# A minibinder interface with a DUF1482 family protein

The target is a DUF1482 family protein from Enterobacterales.

Target sequence: MISMFVLVGSLCLTNQEGQNVCRPEALLTFENAELCASGMNNVINGKLSRREPALSAKEIIEKYHLRCTEAPMVTEGELQHELK

Starting minibinder sequence: SEEEEFIKLFTLTININRVEDPKRKEELARKLAEKLKKYMKKYGVTIDEAIRAVAGFISPELAELLRRILEE

Co-folded model of the target and the binder:
Amino acid sequence: MISMFVLVGSLCLTNQEGQNVCRPEALLTFENAELCASGMNNVINGKLSRREPALSAKEIIEKYHLRCTEAPMVTEGELQHELK
Amino acid sequence: SEEEEFIKLFTLTININRVEDPKRKEELARKLAEKLKKYMKKYGVTIDEAIRAVAGFISPELAELLRRILEE
Repeated sequence: MISMFVLVGSLCLTNQEGQNVCRPEALLTFENAELCASGMNNVINGKLSRREPALSAKEIIEKYHLRCTEAPMVTEGELQHELK
Repeated sequence: SEEEEFIKLFTLTININRVEDPKRKEELARKLAEKLKKYMKKYGVTIDEAIRAVAGFISPELAELLRRILEE
């Protein structure tokens, strides 16, 4: 059984009415945890660092709740059960 | 928890994407779309935002199929 690792963040966007809408979102996927950790650092040092110039990497992880999570491959039977 | 719920949704998406039979993939994608409607209602997001959250970088084909289904 092969699993995929996903970099998940709680991304918040301000709509035109000024409301802050935050939701979990899959940002990137990776074949293993090591690649996911490297990918997290790339997102932190690139896009998020520019968005949050005053925050350290640790503070960015905490604010956006960045984490790498395993998403397992499942059997078709399990897939059908979860989709009922 | 919110994270567990999202990971289940994402897990379904990646596994449906691996289904090779187009008829079977569409059947499963219709069921996934029903769960995506709940995500959209819970967070107040558009069809595009919901699809991006689970499928945007996985498969343009699956994303287009889900969009077609959700726009019915």

Every structure and every effect on binding described here comes from computation, and none has been measured.

## The target's helix and the binder's N-terminus

Introduce I16V and K31M into the binder, and the result is a predicted improvement in binding. In the first helix, I16 lies against target L79 and L83, whereas the shorter valine keeps only L79. In the second, methionine retains the lysine's contact with target L83 and adds K84. Nearby, binder L28 gains target Q80, and binder L32 gains target L83. A more continuous nonpolar surface around the target's helix may be the reason, although neither substitution can be credited separately. This mutant becomes the parent sequence, on which the next is built and against which it is judged.

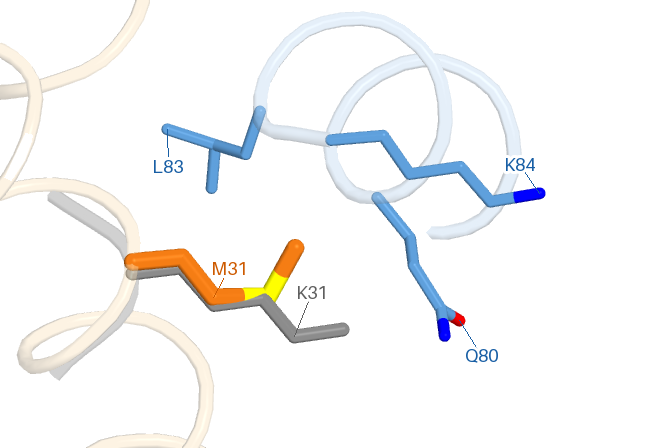
Binder K31M is shown beside target Q80, L83 and K84, with the old side chain in gray, the new one in orange and the target's residues in blue. These views use one predicted model apiece and draw its polar contacts as dashes; a bond that most other predictions lack is treated as absent in the text.

Taken alone, E3M is expected to make the binder hold the target more tightly than the parent sequence does. Near the start of the first helix, E3 forms a salt bridge with target R67 and a hydrogen bond with T69. Methionine gives up both and settles against target V8, G9 and P24. Exposed polar pairs compete with water, so covering this nonpolar patch is plausibly worth more. E3M is carried forward.

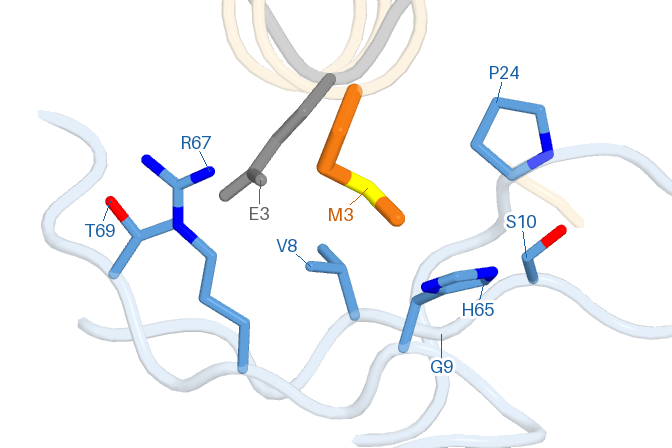
Binder E3M is shown with target residues including V8, G9, P24, R67 and T69.

Of the parent sequence and the K35Q mutant, neither is predicted to be the better binder. K35, in the second helix, rests on target L83, while glutamine only grazes L83 and K84. A salt bridge appears between binder K8 and target E82 and may offset the looser packing. The parent sequence keeps K35.

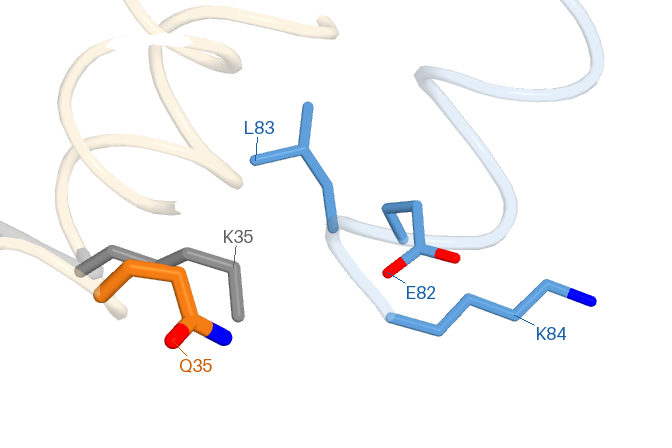
Binder K35Q is shown beside target E82, L83 and K84.

Introduce R24V, and computed binding shows no appreciable shift. The arginine, also in the second helix, lies against target E76, forms a salt bridge with it and donates a hydrogen bond to Q80. Valine scarcely reaches either, while binder L28 picks up target L79. The polar links seem either to be worth little or to be balanced by that new packing. R24 stays.

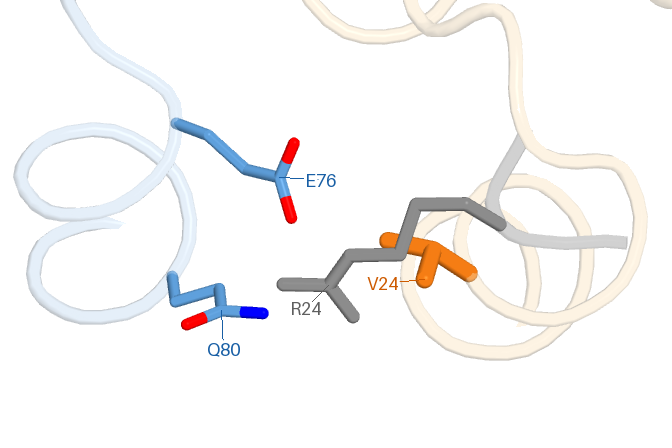
Binder R24V is shown beside target E76 and Q80.

## The target's strands and the rim of its helix

Taken as a pair, I14L and F57H give a mutant expected to bind about as tightly as the parent sequence. In the first helix, I14 meets target M4 and A71, and leucine keeps only M4. At loop position 57, histidine preserves the phenylalanine's contact with target L27 and adds a hydrogen bond to its backbone. Binder V45 also gains target R23. The substitutions could each be neutral or could cancel, and neither is retained from this mutant.

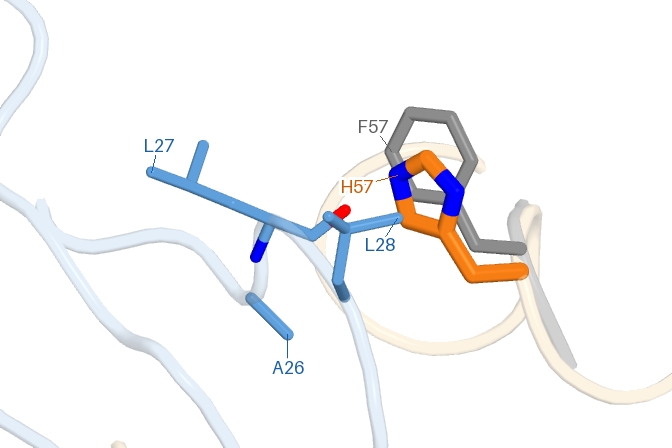
Binder F57H is shown beside target A26, L27 and L28.

Between the parent sequence and the I7Y mutant, the better predicted binder is the parent. I7, in the first helix, sits on target strand residues V8 and T69. Tyrosine keeps both and extends to R67, so the contacts alone do not explain the decline. A large ring with a polar tip may fit this surface less comfortably than a compact aliphatic group. I7 is kept.

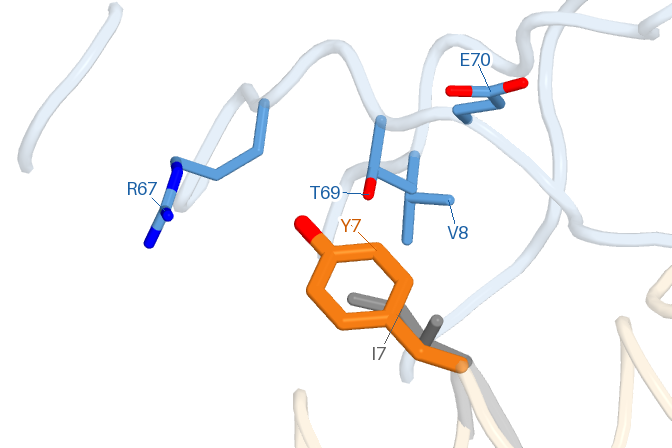
Binder I7Y is shown with target V8, R67, T69 and E70.

Introduce K35V, and what follows is a decline in predicted binding. Like glutamine, valine makes only glancing contact with target L83, and the bridge from binder K8 to target E82 appears again. This time, however, binder Y39 loses its packing with target P24, as does binder A53 with target E25. Valine branches close to the backbone and suits helices less well than lysine or glutamine, so it may disturb the seating of the second helix. The parent sequence is unchanged.

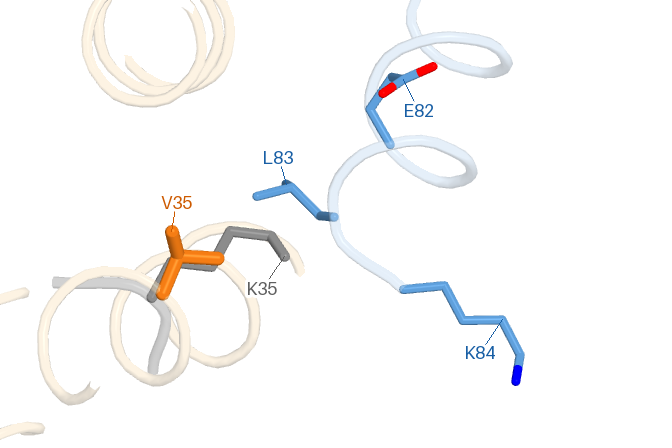
Binder K35V is shown beside target E82, L83 and K84.

Taken together, F6Y and T11Y are predicted to leave binding far weaker than in the parent sequence. Both lie in the first helix. F6 spans target V8, P24, E25 and A26, whereas Y6 meets P24 and L27. T11 touches target A71 and P72, and Y11 keeps only P72. Binder I7, F10 and L12 also lose target T69, A71 and L79, respectively. Such widespread losses suggest that the added bulk unseats the helix, though the blame cannot be assigned to either tyrosine. Both are set aside.

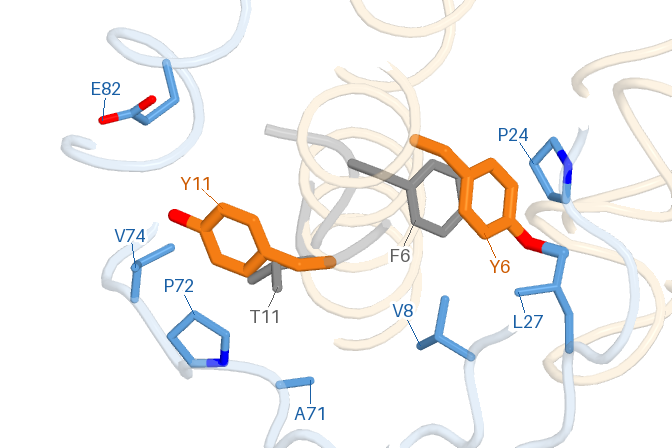
Binder F6Y and T11Y are shown with target residues including V8, P24, L27, A71 and P72.

## The flanks of the interface

Of the parent sequence and the A53R mutant, the mutant is the better predicted binder. In the third helix, A53 touches target E25 and shares a backbone hydrogen bond with A26. Arginine loses that bond but lies along both R23 and E25 of the target. Binder E2 gains target P24 and binder M31 gains target Q80, while binder F6, F10 and T11 lose target V8, A71 and P72, respectively.

The charges are not an obvious match, since R53 approaches target R23 and binder E49 approaches target E25. The mixed changes offer no clean explanation, but the packing surface of a larger side chain may matter more than its charge. A53R joins the parent sequence.

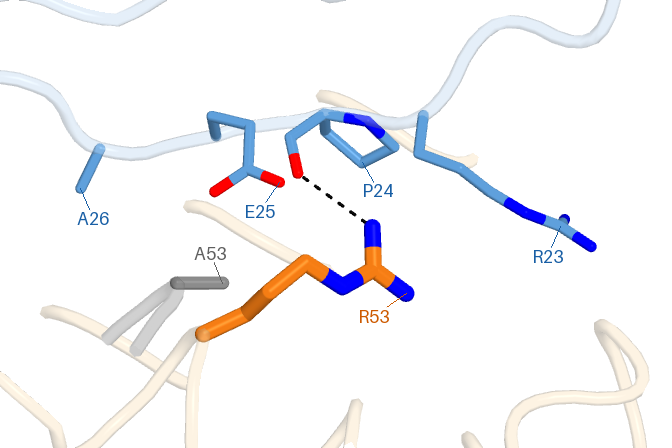
Binder A53R is shown with target R23, P24, E25 and A26.

Introduce M31V, and predicted binding falls steeply. From the second helix, methionine reaches target Q80, L83 and K84, while valine reaches only L83. A new hydrogen bond from binder R18 to the backbone of target V74 and new packing of binder R24 against target E76 do not compensate. Position 31 appears to need length as well as nonpolar character, and M31 stays.

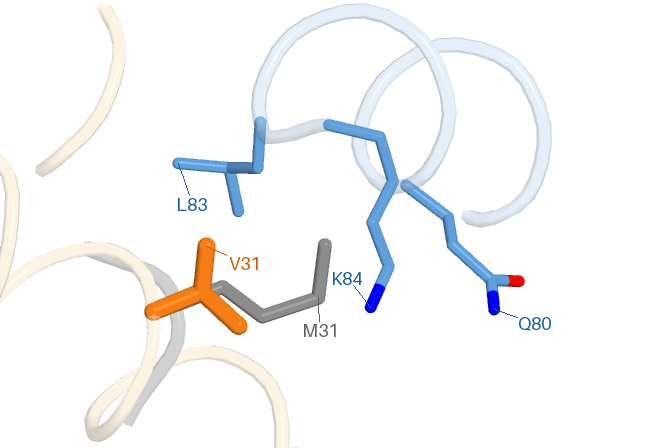
Binder M31V is shown beside target Q80, L83 and K84.

On its own, R18I is expected to weaken binding relative to the parent sequence. At the end of the first helix, R18 leans on M73 in a target loop. Isoleucine hardly reaches that residue, and binder N15 loses its packing against target V74. The long hydrocarbon stem of arginine probably supplies a contact that the shorter, branched side chain cannot. R18 is retained.

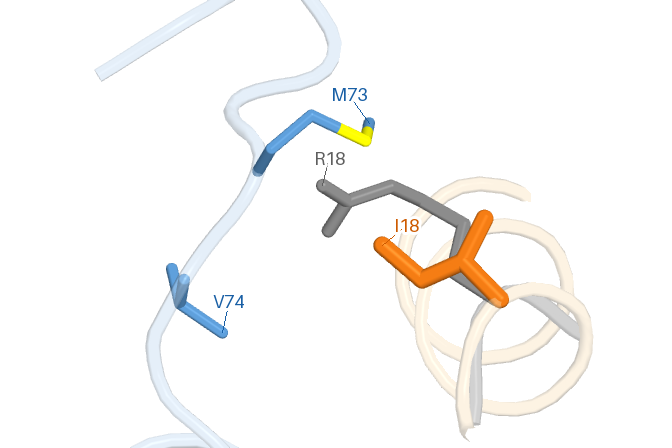
Binder R18I is shown beside target M73 and V74.

Between the parent sequence and the Y43D mutant, the prediction favors the parent. Y43, in the second helix, only brushes target R23, and aspartate has no lasting contact with the target. Binder E49 gains a salt bridge with target R23, while binder R53 loses target E25. So little direct contact is at stake that the cost may be indirect, perhaps from removing a large ring or placing a poor helix former here. Y43 stays.

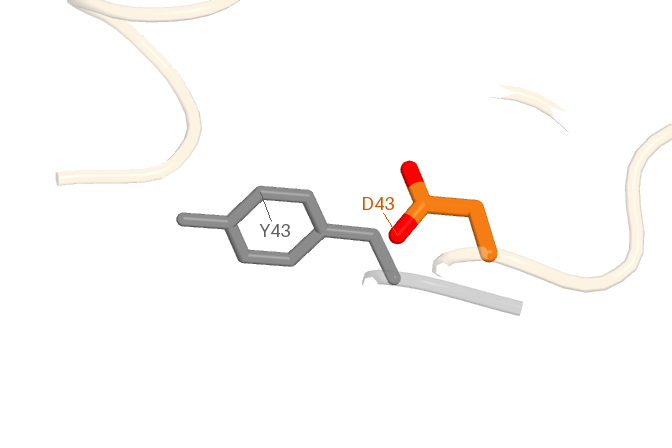
Binder Y43D is shown with no target residue close enough to be drawn.

## The first helix and its neighbors

Taken alone, F6M gives a mutant predicted to bind less tightly than the parent sequence. Methionine touches the same target residues as phenylalanine, namely P24, E25 and A26. Elsewhere, binder R24 gains packing with target E76, and binder R53 loses target E25. The unchanged partners at position 6 leave the cause uncertain, but a flat, rigid ring may cover this strand better than a flexible chain. F6 is kept.

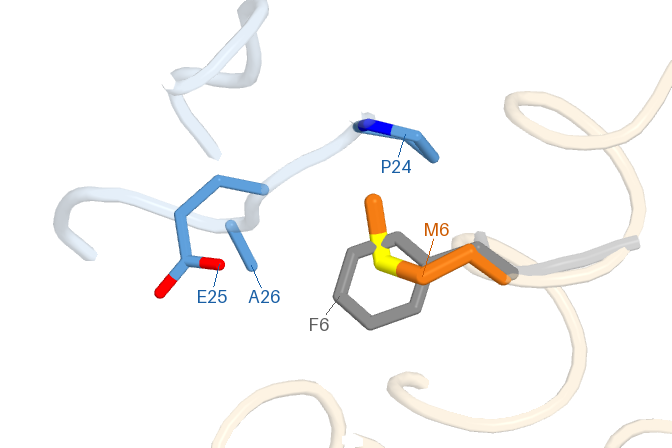
Binder F6M is shown with target P24, E25 and A26.

Of the parent sequence and the I14L mutant, the better binder by computation is the mutant. In this parent, I14 only skims target M4, V6 and A71, whereas leucine sits against M73. Binder N15 shifts its packing from target V74 to M73, binder R52 approaches the like-charged target R23, and binder R53 loses target E25. Moving the side chain's branch outward seems to help it engage the target's loop.

I14L is carried forward. Its earlier neutral showing comes with F57H, without A53R and without the contact to target M73, so its value may depend on the surrounding sequence.

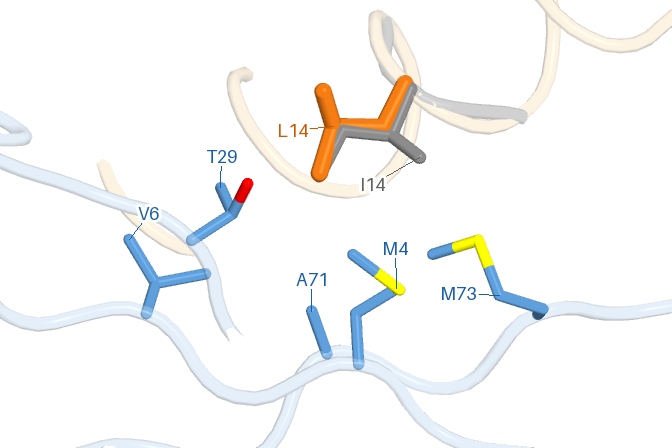
Binder I14L is shown with target M4, V6, T29, A71 and M73.

Introduce R24K, and modelled binding stays about level. Lysine keeps the hydrogen bond to target Q80 but loses the salt bridge with E76, while binder E27 adds its own hydrogen bond to Q80. Together with R24V, this suggests that the bridge is dispensable. The parent sequence keeps R24.

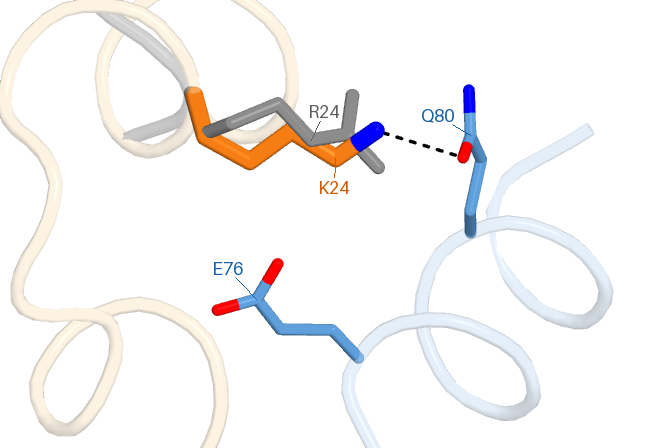
Binder R24K is shown beside target E76 and Q80.

By itself, R53I is expected to leave binding about as tight as in the parent sequence. Here arginine rests on target R23, whereas isoleucine rests on E25. Binder Y43 gains a backbone hydrogen bond with target R23, and binder E49 and R52 no longer lie near the like charges of target E25 and R23. The tie supports the inference that position 53 benefits from more bulk than alanine offers and does not need a positive charge. R53 remains.

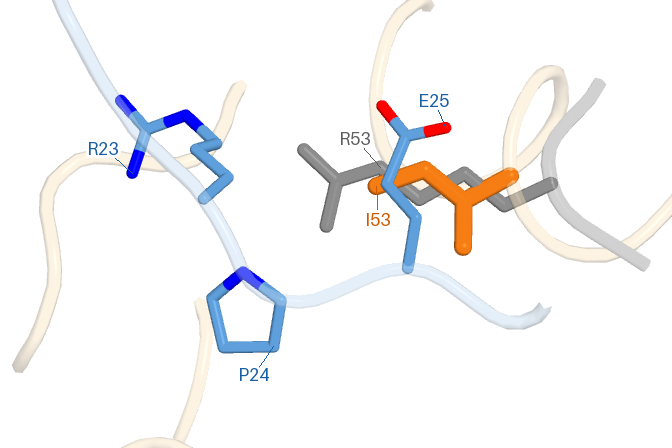
Binder R53I is shown with target R23, P24 and E25.

Between the parent sequence and the I7V mutant, predicted binding gives no clear preference. Valine keeps target T69 but no longer reaches V8, and binder E4 loses its salt bridge with target R67. Position 7 apparently tolerates a small trim better than enlargement to tyrosine. The substitution is not adopted.

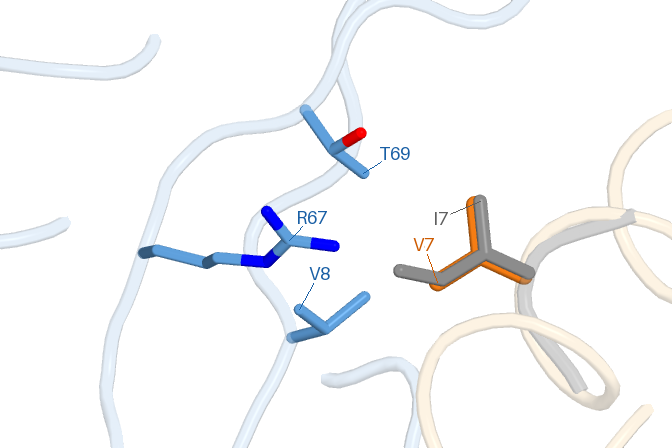
Binder I7V is shown with target V8, R67 and T69.

Introduce E2F, and the outcome is a large drop in predicted binding. At the start of the first helix, both side chains lie against target P24. The other changes, in which binder E49 and R52 move away from the like charges of target E25 and R23, would ordinarily seem helpful. The contacts therefore do not explain the loss. E2 is kept.

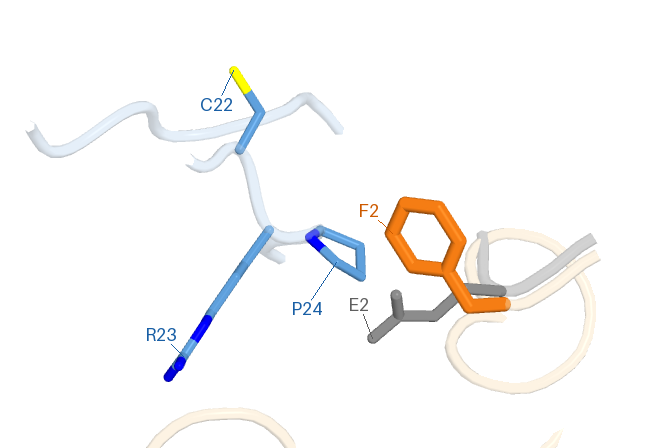
Binder E2F is shown beside target C22, R23 and P24.

## The interface as a whole

The best design in the series carries E3M, I14L, I16V, K31M and A53R. It is predicted to bind far better than the starting design, and its interface is modelled with confidence.

Final minibinder sequence: SEMEEFIKLFTLTLNVNRVEDPKRKEELARMLAEKLKKYMKKYGVTIDEAIRRVAGFISPELAELLRRILEE

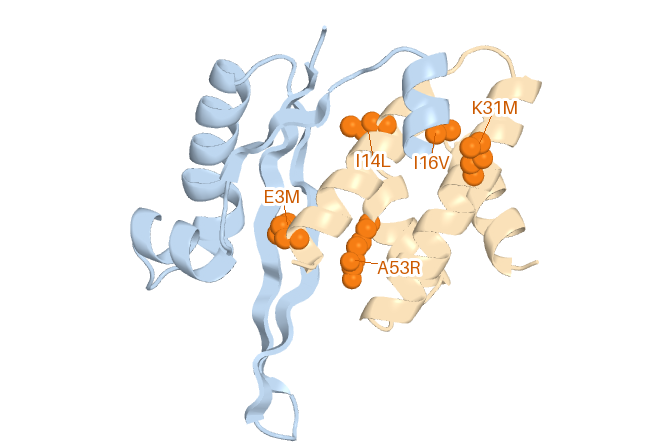
The whole final complex is shown with the target in pale blue, the binder in pale orange and the side chains that differ from the start as orange spheres.

The predictions favor a largely nonpolar first helix laid across the target's strands. It has methionine at position 3 over target V8, G9 and P24, phenylalanine at 6 over target P24 to A26, and isoleucine or valine at 7. At target M73, they favor leucine at 14 and the reach of arginine at 18. Binder F10 on the strands and N15, hydrogen bonded to the backbone of target P72 and V74, also sit in this interface, though neither is varied.

Against the target's helix, the favored combination is valine at binder position 16 with a long methionine at 31. Beside target R23 and E25, arginine or isoleucine serves at position 53, and binder F57 covers the adjoining strand residues. Position 24 is permissive, and 35 accepts lysine or glutamine.

The predictions disfavor shorter, branched side chains at binder positions 18, 31 and 35, tyrosine at 7 or at 6 and 11 together, methionine at 6, aspartate at 43 and phenylalanine at 2. On this target, they generally reward side chains of suitable length and shape more than individual salt bridges.